Target, TFB5 from Mortierellaceae, a subunit of general transcription and DNA repair factor IIH: MVKAVKGVVIKCDTSVKEIILGLNQHGNFILEDLDETHVFVDASCVEQLRVDIDQILNENTYNVEEANK

Starting antibody Fv: VH: QVQLQQSGPRLVRPSQTLSLTCAISGDSLSNPKASWSWIRQSPSRGLEWLGRTLYIGKFRNDYAVSVKSRITVNPDTSRNQFTLQLNSVTPEDTALYYCARTGGPGSGRGLYFDYWGQGTLVTVSS VL: QSALTQPASVSGSPGQSITISCTGTSSNVGFKDSVSWYQQHPDKAPKVLLYEVSKRPSGVSSRFSGSKSGNTASLTISGLQAEDQADYHCSSLTSSGRWVFGGGTKLTVL

In silico complex, binder last:
Amino acid sequence: MVKAVKGVVIKCDTSVKEIILGLNQHGNFILEDLDETHVFVDASCVEQLRVDIDQILNENTYNVEEANK
Amino acid sequence: QVQLQQSGPRLVRPSQTLSLTCAISGDSLSNPKASWSWIRQSPSRGLEWLGRTLYIGKFRNDYAVSVKSRITVNPDTSRNQFTLQLNSVTPEDTALYYCARTGGPGSGRGLYFDYWGQGTLVTVSS
Amino acid sequence: QSALTQPASVSGSPGQSITISCTGTSSNVGFKDSVSWYQQHPDKAPKVLLYEVSKRPSGVSSRFSGSKSGNTASLTISGLQAEDQADYHCSSLTSSGRWVFGGGTKLTVL
């Protein structure tokens, strides 16, 4: 009997692809690394992955401190 | 050498919060290639992973489903330590608690717990 | 109610080989090669023996070997010695990024 694993292909630019590869060091969600702009991931991990990517992208965004300077 | 040193009270009353601290030497809590876990052990349940904190540009926490409503893991980079807080404890939370590191040098894609604290036996009793 | 099933105990005589099984599901042991094995002596923290099913960290004897078939991983200890008497735990990183452990196996060396 073949047991299917539900996955989602993520299309992304190369900088986001590097973030996804780095996150996978702590997880086990990449089913297949397809090419420079596509990765096949476990469907159950997509929502958390989106949150983590957004968090990392926001941390890399410059924010002007509201320090009354 | 990575070392993990645990501290915290050994007796906690039911309904209170269990709080333990793990101090890290030989590595950084913000090492992006490592994660920092709490694991407990009891005769009836064996080893049980509770949760972790890890740095991905900001600290992220992952928790076991069984405790996610009661657990918090708090990183403290200024002291290079992380804490476990487990709220609303019952006698079933009596266990030997360990902190442990995953990742680090030589771990590749195969994550494993390469360094463990000395263990803290916490008794939950009225 | 461990996520991974191990025999509660095994025994062997010095010089023999023994094997400890660790059975899970397609979402953990069967998902990817993330199984690791830990040895624990009384009153000590666990110590890693194997990771990624069969890889040995530096300092771990080659008497310890590992394999996996389907949803079952195995730890084999050859040339059994008295100091191998300990508890043995398997673990796996699940597809959801959480660790699970087996219930543990007590090895007695007779």

The site centers on a target loop, G27 to I30, and the helix leading into it, which carries I19, G22, L23 and H26. Strand residues L31 and D42 lie alongside, as does a helical stretch presenting S44, C45, Q48 and the acidic D52 and E59.

The structures and binding outcomes here are all computed predictions, not experimental measurements. Numbering is sequential along each chain. Each mutant is compared with the parent, meaning the best design up to that point.

## Heavy-chain I56->L

The predicted effect of heavy-chain I56->L is weaker binding. This CDR-H2 substitution keeps the side chain hydrophobic and only moves its branch point. Neither the starting design nor the mutant can be placed reliably on the target, so contacts cannot explain the difference. I56 stays.

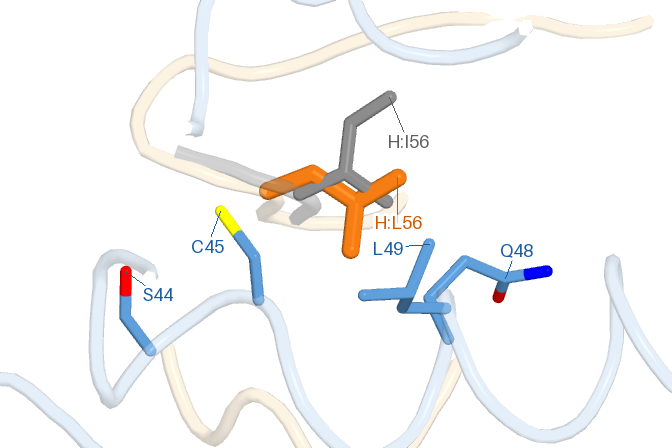
Heavy-chain I56->L near target S44, C45, Q48 and L49, with the parent laid onto the mutant's pose, the old side chain gray, the new one orange and target residues blue. Here and below, any dashes link polar atoms that lie close in one sampled model; only those that persist from model to model count as bonds in the text.

## Heavy-chain R60->P

The heavy-chain R60->P mutant is predicted to engage the target less strongly than the parent. Proline removes a positive charge from CDR-H2 and restricts its backbone. Either could matter, but there is no dependable pose to judge from. R60 is kept.

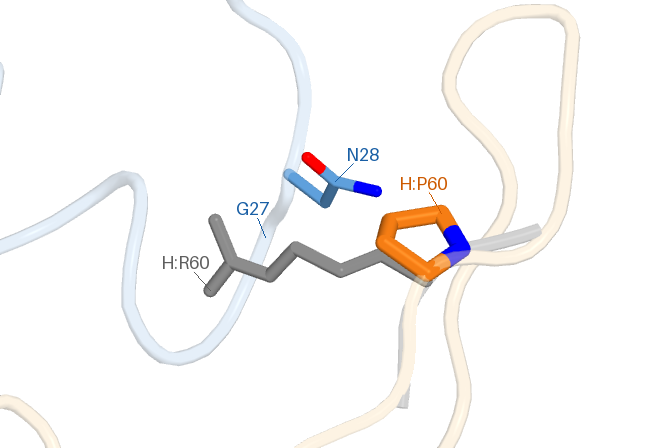
Heavy-chain R60->P near target G27 and N28, with the parent laid onto the mutant's pose.

## Light-chain S26->E

If light-chain S26->E is made, the mutant is expected to roughly match the parent as a binder. An added negative charge seems tolerated at this CDR-L1 position, though the binding mode remains uncertain. The substitution is not carried forward.

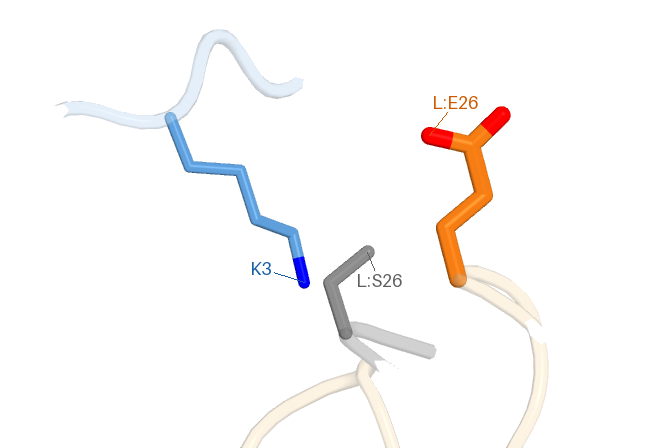
Light-chain S26->E with target K3.

## Heavy-chain P32->A / light-chain S34->N

The predicted effect of heavy-chain P32->A / light-chain S34->N is stronger binding, and the complex now has a credible pose. In CDR-H1, the backbone of A32 hydrogen-bonds to target H26. In CDR-L1, N34 rests against target N28 and hydrogen-bonds to it.

Replacing proline frees a backbone NH, while asparagine offers an amide that reaches farther than serine's hydroxyl. Both plausibly suit this polar patch, but neither can be credited separately. The pair goes into the new parent.

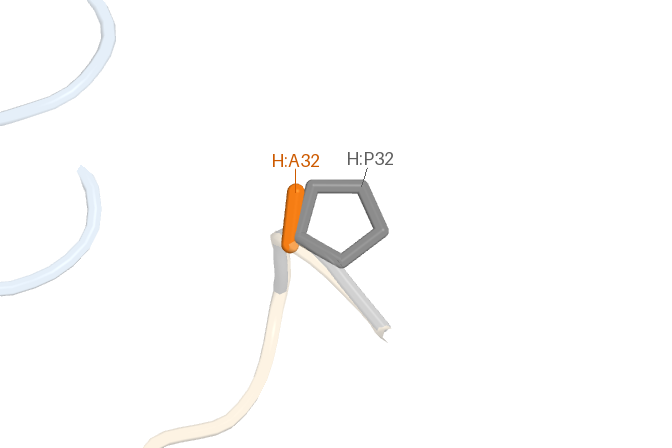
Heavy-chain P32->A, with the previous parent laid onto the new pose and no target residue near enough to draw.

## Heavy-chain R52->T / light-chain K32->M

The heavy-chain R52->T / light-chain K32->M mutant is predicted to engage the target far less strongly, and it has no reliable pose. In the parent, heavy-chain R52 only grazes target H26, while light-chain K32 hydrogen-bonds to the backbone of target N28 and lies against L31. Methionine cannot donate that bond, although the loss of arginine may also contribute. Both substitutions are dropped.

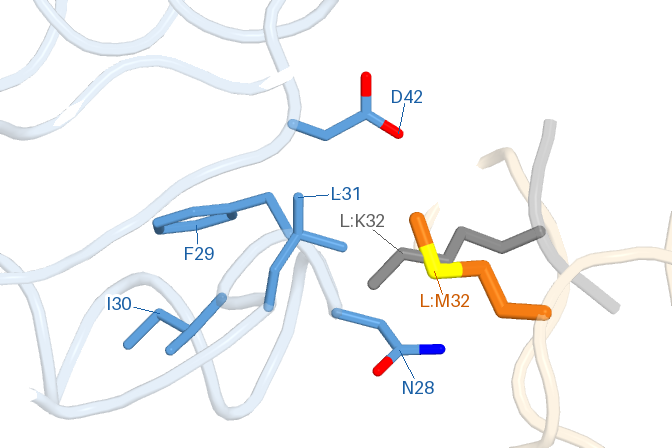
Light-chain K32->M with target N28, F29, I30, L31 and D42.

## Heavy-chain A32->Q / L111->T

If heavy-chain A32->Q / L111->T goes ahead, the parent is expected to remain the better binder. Q32 keeps the backbone hydrogen bond to target H26. In CDR-H3, however, L111 sits against target H26 and N28, and the shorter, more polar threonine finds no lasting contact.

The pose also shifts. Heavy-chain I56 trades target G22 for D52, heavy-chain K58 loses its salt bridge to E59, and light-chain F31 leaves C45. Lost leucine packing is a reasonable suspect, though it is not isolated here. The parent stands.

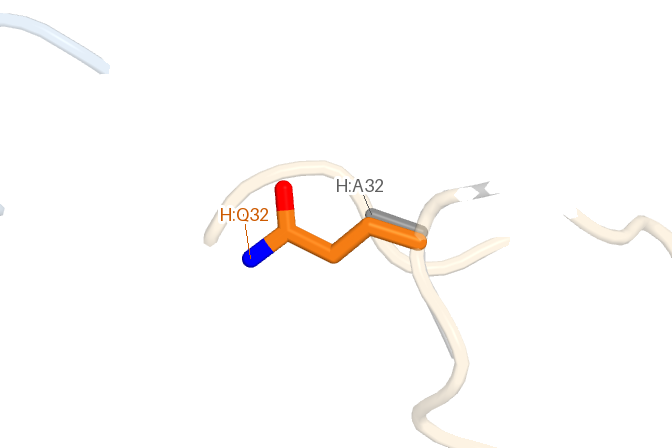
Heavy-chain A32->Q, with the parent laid onto the mutant's pose and no target residue within drawing range.

## Light-chain K32->L

The expected effect of light-chain K32->L is much weaker binding, with no convincing pose left. Leucine could in principle pack against target L31, but it lacks the amine to bond with the N28 backbone. This single substitution suggests that the position needs lysine's polar tip, which also fits the methionine result. K32 stays.

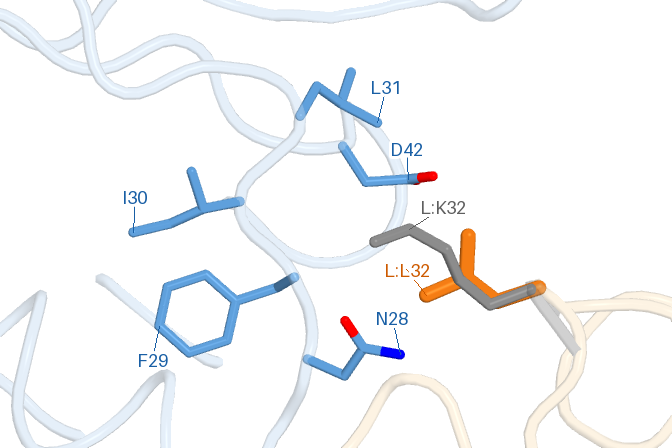
Light-chain K32->L laid onto the parent's pose, near target N28, F29, I30, L31 and D42.

## Light-chain F31->Y / K32->L

The light-chain F31->Y / K32->L mutant is predicted to bind far more weakly than the parent and cannot be placed with confidence. F31 normally lies against target D42 and C45, and tyrosine adds a hydroxyl to that ring. Since K32->L is so damaging alone, this says little about tyrosine. Neither is kept.

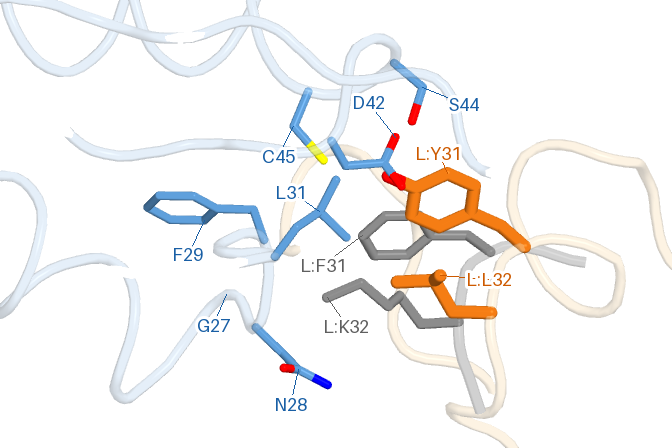
Light-chain F31->Y / K32->L laid onto the parent's pose, with target residues including N28, L31, D42 and C45.

## Light-chain G97->R

If light-chain G97->R is made, the mutant is expected to outperform the parent as a binder by a wide margin. Glycine at this CDR-L3 position makes no consistent contact. Arginine runs along target H26 and G27 and forms a salt bridge with D52, so both its length and its charge probably help.

Elsewhere, heavy-chain R52 gains a hydrogen bond to the target H26 backbone, and heavy-chain I56 and K58 pick up packing against target I19 and E59, respectively. Heavy-chain R60 gives up its packing and salt bridge with D52, and light-chain N34 stops packing against N28. This mutant becomes the parent.

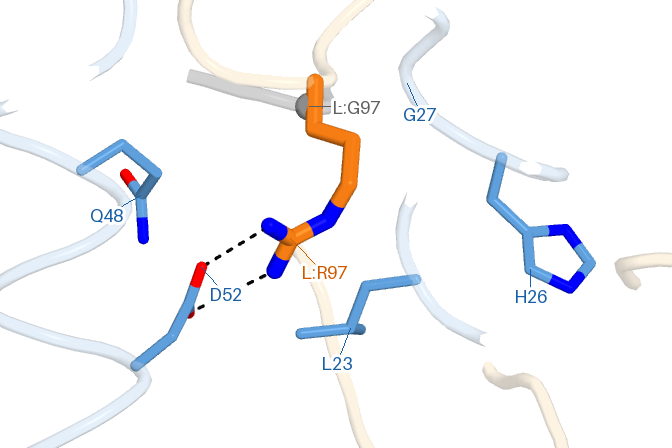
Light-chain G97->R with target L23, H26, G27, Q48 and D52.

## Light-chain R97->E

The predicted effect of light-chain R97->E is a large loss of binding, and the pose becomes uncertain. Glutamate cannot replace the salt bridge to target D52 and would probably be repelled by that carboxylate. R97 is retained.

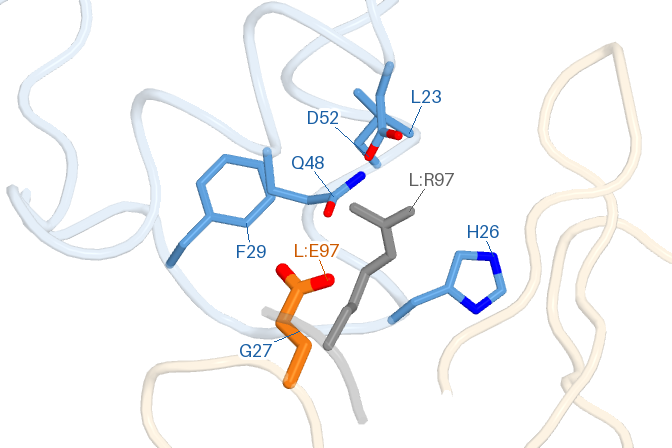
Light-chain R97->E with target L23, H26, G27, F29, Q48 and D52.

## Heavy-chain R52->E

The heavy-chain R52->E mutant is predicted to engage the target far less strongly, with no trustworthy pose. In CDR-H2, R52 hydrogen-bonds to the backbone of target H26. Glutamate is shorter and cannot donate to a backbone carbonyl, which may account for the drop. R52 stays.

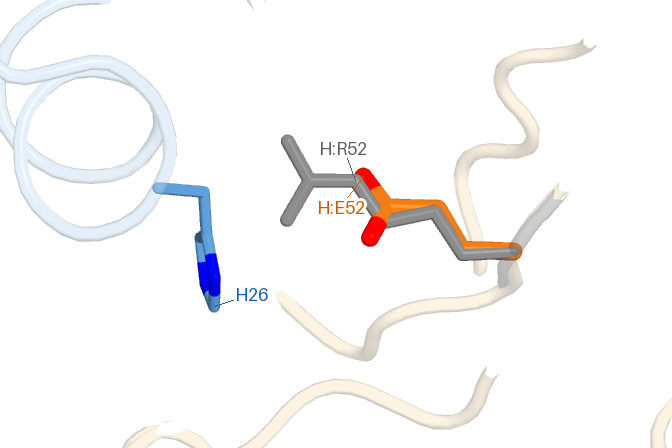
Heavy-chain R52->E laid onto the parent's pose, beside target H26.

## Light-chain L93->Y / R98->L

If light-chain L93->Y / R98->L goes ahead, the parent is expected to be much the better binder. In the parent's CDR-L3, L93 sits against target G27 and R98 hydrogen-bonds to Q48, whereas the mutant has no settled pose. Tyrosine may crowd the target loop, and leucine cannot make the hydrogen bond, but the two effects cannot be separated. Both are discarded.

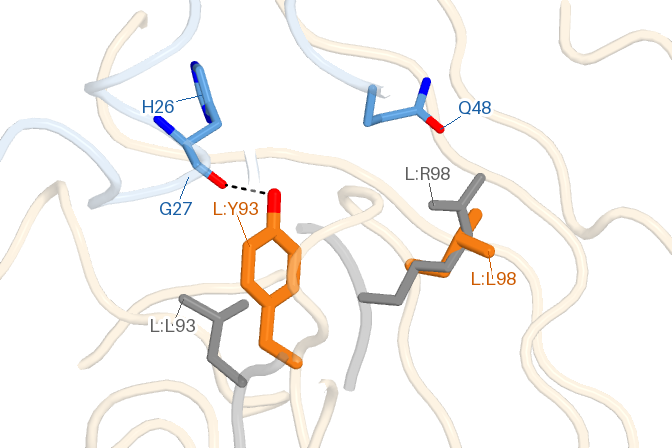
Light-chain L93->Y / R98->L with target H26, G27 and Q48.

## Heavy-chain L54->S / light-chain F31->W

The computed effect of heavy-chain L54->S / light-chain F31->W is much weaker binding, in a different pose. L54 packs against target H26, which serine only brushes. F31 rests on target D42 and C45, whereas tryptophan ends up skimming H26 and G27. Too little bulk at one position, too much at the other, or both could be responsible. The parent is unchanged.

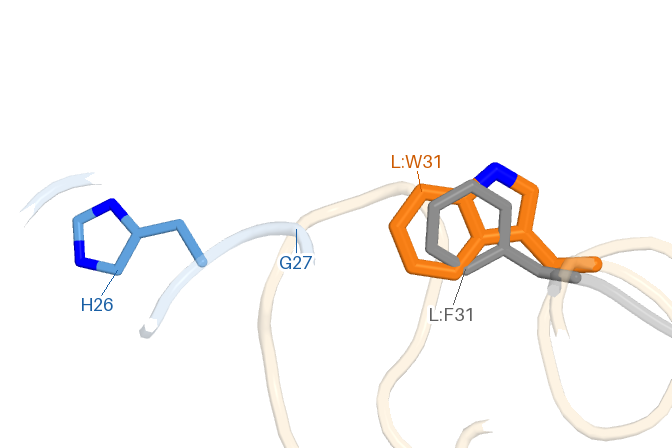
Light-chain F31->W near target H26 and G27, with the parent laid onto the mutant's pose.

## Heavy-chain I56->E

The heavy-chain I56->E mutant is predicted to bind far less strongly and loses any clear placement. I56 covers target I19, G22 and L23, a nonpolar helix face where burying a carboxylate would probably be costly. The earlier setback with leucine hints that shape matters too, although that comparison lacks a reliable pose. I56 is kept.

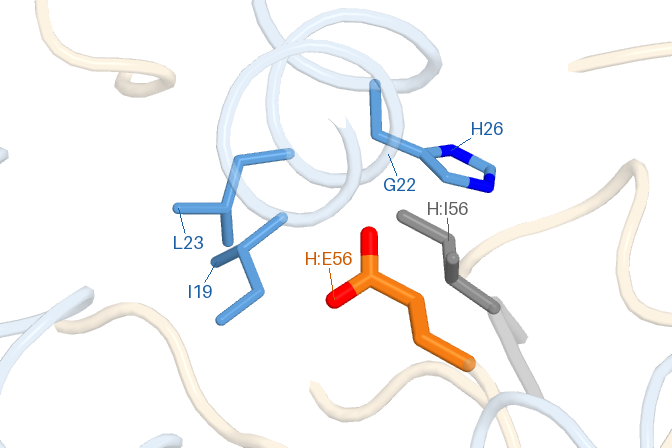
Heavy-chain I56->E with target I19, G22, L23 and H26.

## Heavy-chain G57->D

If heavy-chain G57->D is made, the mutant is expected to outperform the parent as a binder. Glycine has no stable contact from this CDR-H2 position, while aspartate leans on target I19. Light-chain R97 also gains contact with target L23, and heavy-chain K58 loses its packing against E59.

The added packing may outweigh the drawback of placing D57 near the like charge of target E59, but the contacts only partly explain the gain. D57 is carried forward.

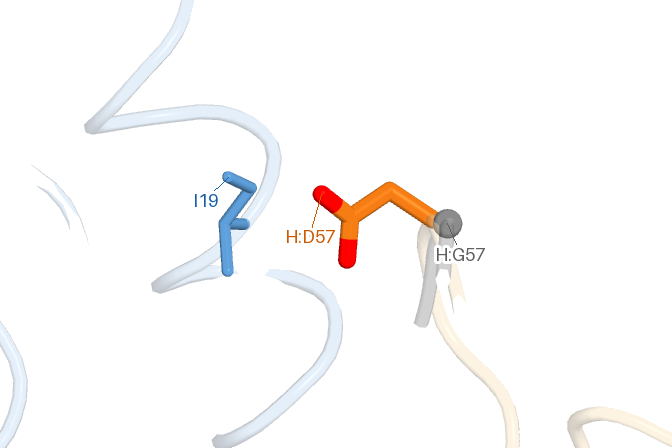
Heavy-chain G57->D with target I19.

## Light-chain R97->Y

The predicted effect of light-chain R97->Y is far weaker binding. Tyrosine still lies against target H26 and G27 but loses L23 and the D52 salt bridge. The pose shifts, breaking the hydrogen bonds from heavy-chain A32 and R52 to target H26, and heavy-chain D57 swaps its I19 contact for a hydrogen bond to target N60.

Taken with glycine and glutamate, this suggests that packing alone is insufficient without a positive charge reaching D52. R97 stays.

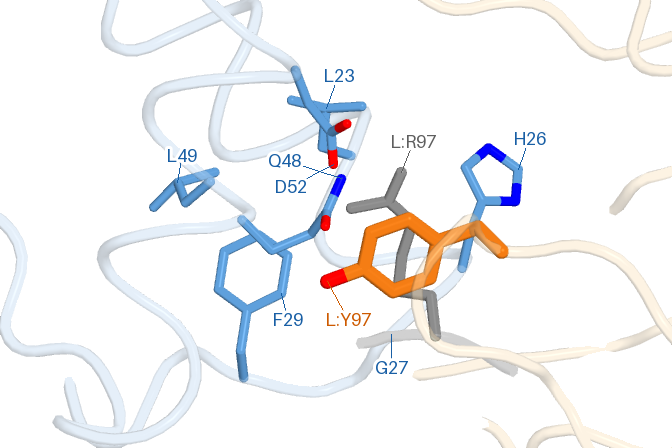
Light-chain R97->Y with target residues including L23, H26, G27 and D52.

## What the predictions favor

The best design carries heavy-chain P32->A / G57->D and light-chain S34->N / G97->R. It has a confidently modeled interface and is predicted to bind far better than the start.

Its sequence: VH: QVQLQQSGPRLVRPSQTLSLTCAISGDSLSNAKASWSWIRQSPSRGLEWLGRTLYIDKFRNDYAVSVKSRITVNPDTSRNQFTLQLNSVTPEDTALYYCARTGGPGSGRGLYFDYWGQGTLVTVSS VL: QSALTQPASVSGSPGQSITISCTGTSSNVGFKDNVSWYQQHPDKAPKVLLYEVSKRPSGVSSRFSGSKSGNTASLTISGLQAEDQADYHCSSLTSSRRWVFGGGTKLTVL

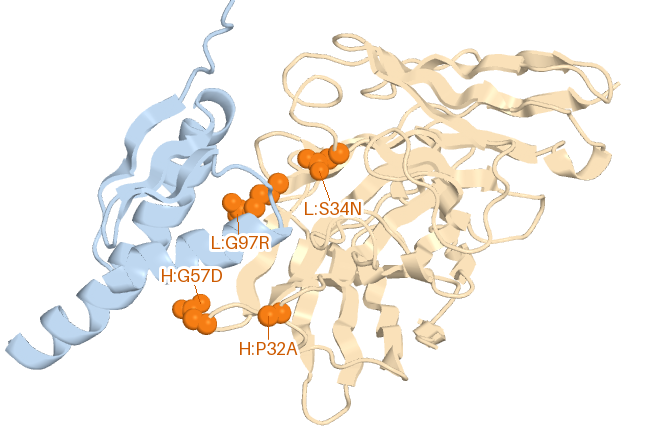
The final complex, with the target pale blue, the binder pale orange and side chains that differ from the start as orange spheres.

The predictions favor a binder that surrounds target H26 and the adjoining loop with long, basic side chains. Light-chain R97 crosses H26 and G27 and pairs with D52, while heavy-chain R52 and light-chain K32 hydrogen-bond to the target backbone at H26 and N28. Beside them, the I19, G22 and L23 face favors a hydrophobic isoleucine at heavy-chain 56, with aspartate preferred over glycine at 57.

Support for other positions comes only from paired substitutions. Heavy-chain A32 offers its backbone to target H26, and heavy-chain L54 and L111 add nonpolar packing there. Light-chain F31 covers target D42 and C45, light-chain L93 meets G27, and light-chain R98 bonds to Q48. The final model also has heavy-chain K58 and R60 forming salt bridges with target E59.

The models argue against acidic residues at heavy-chain 52 and 56 or light-chain 97, glycine or tyrosine in place of light-chain R97, and a nonpolar replacement for light-chain K32.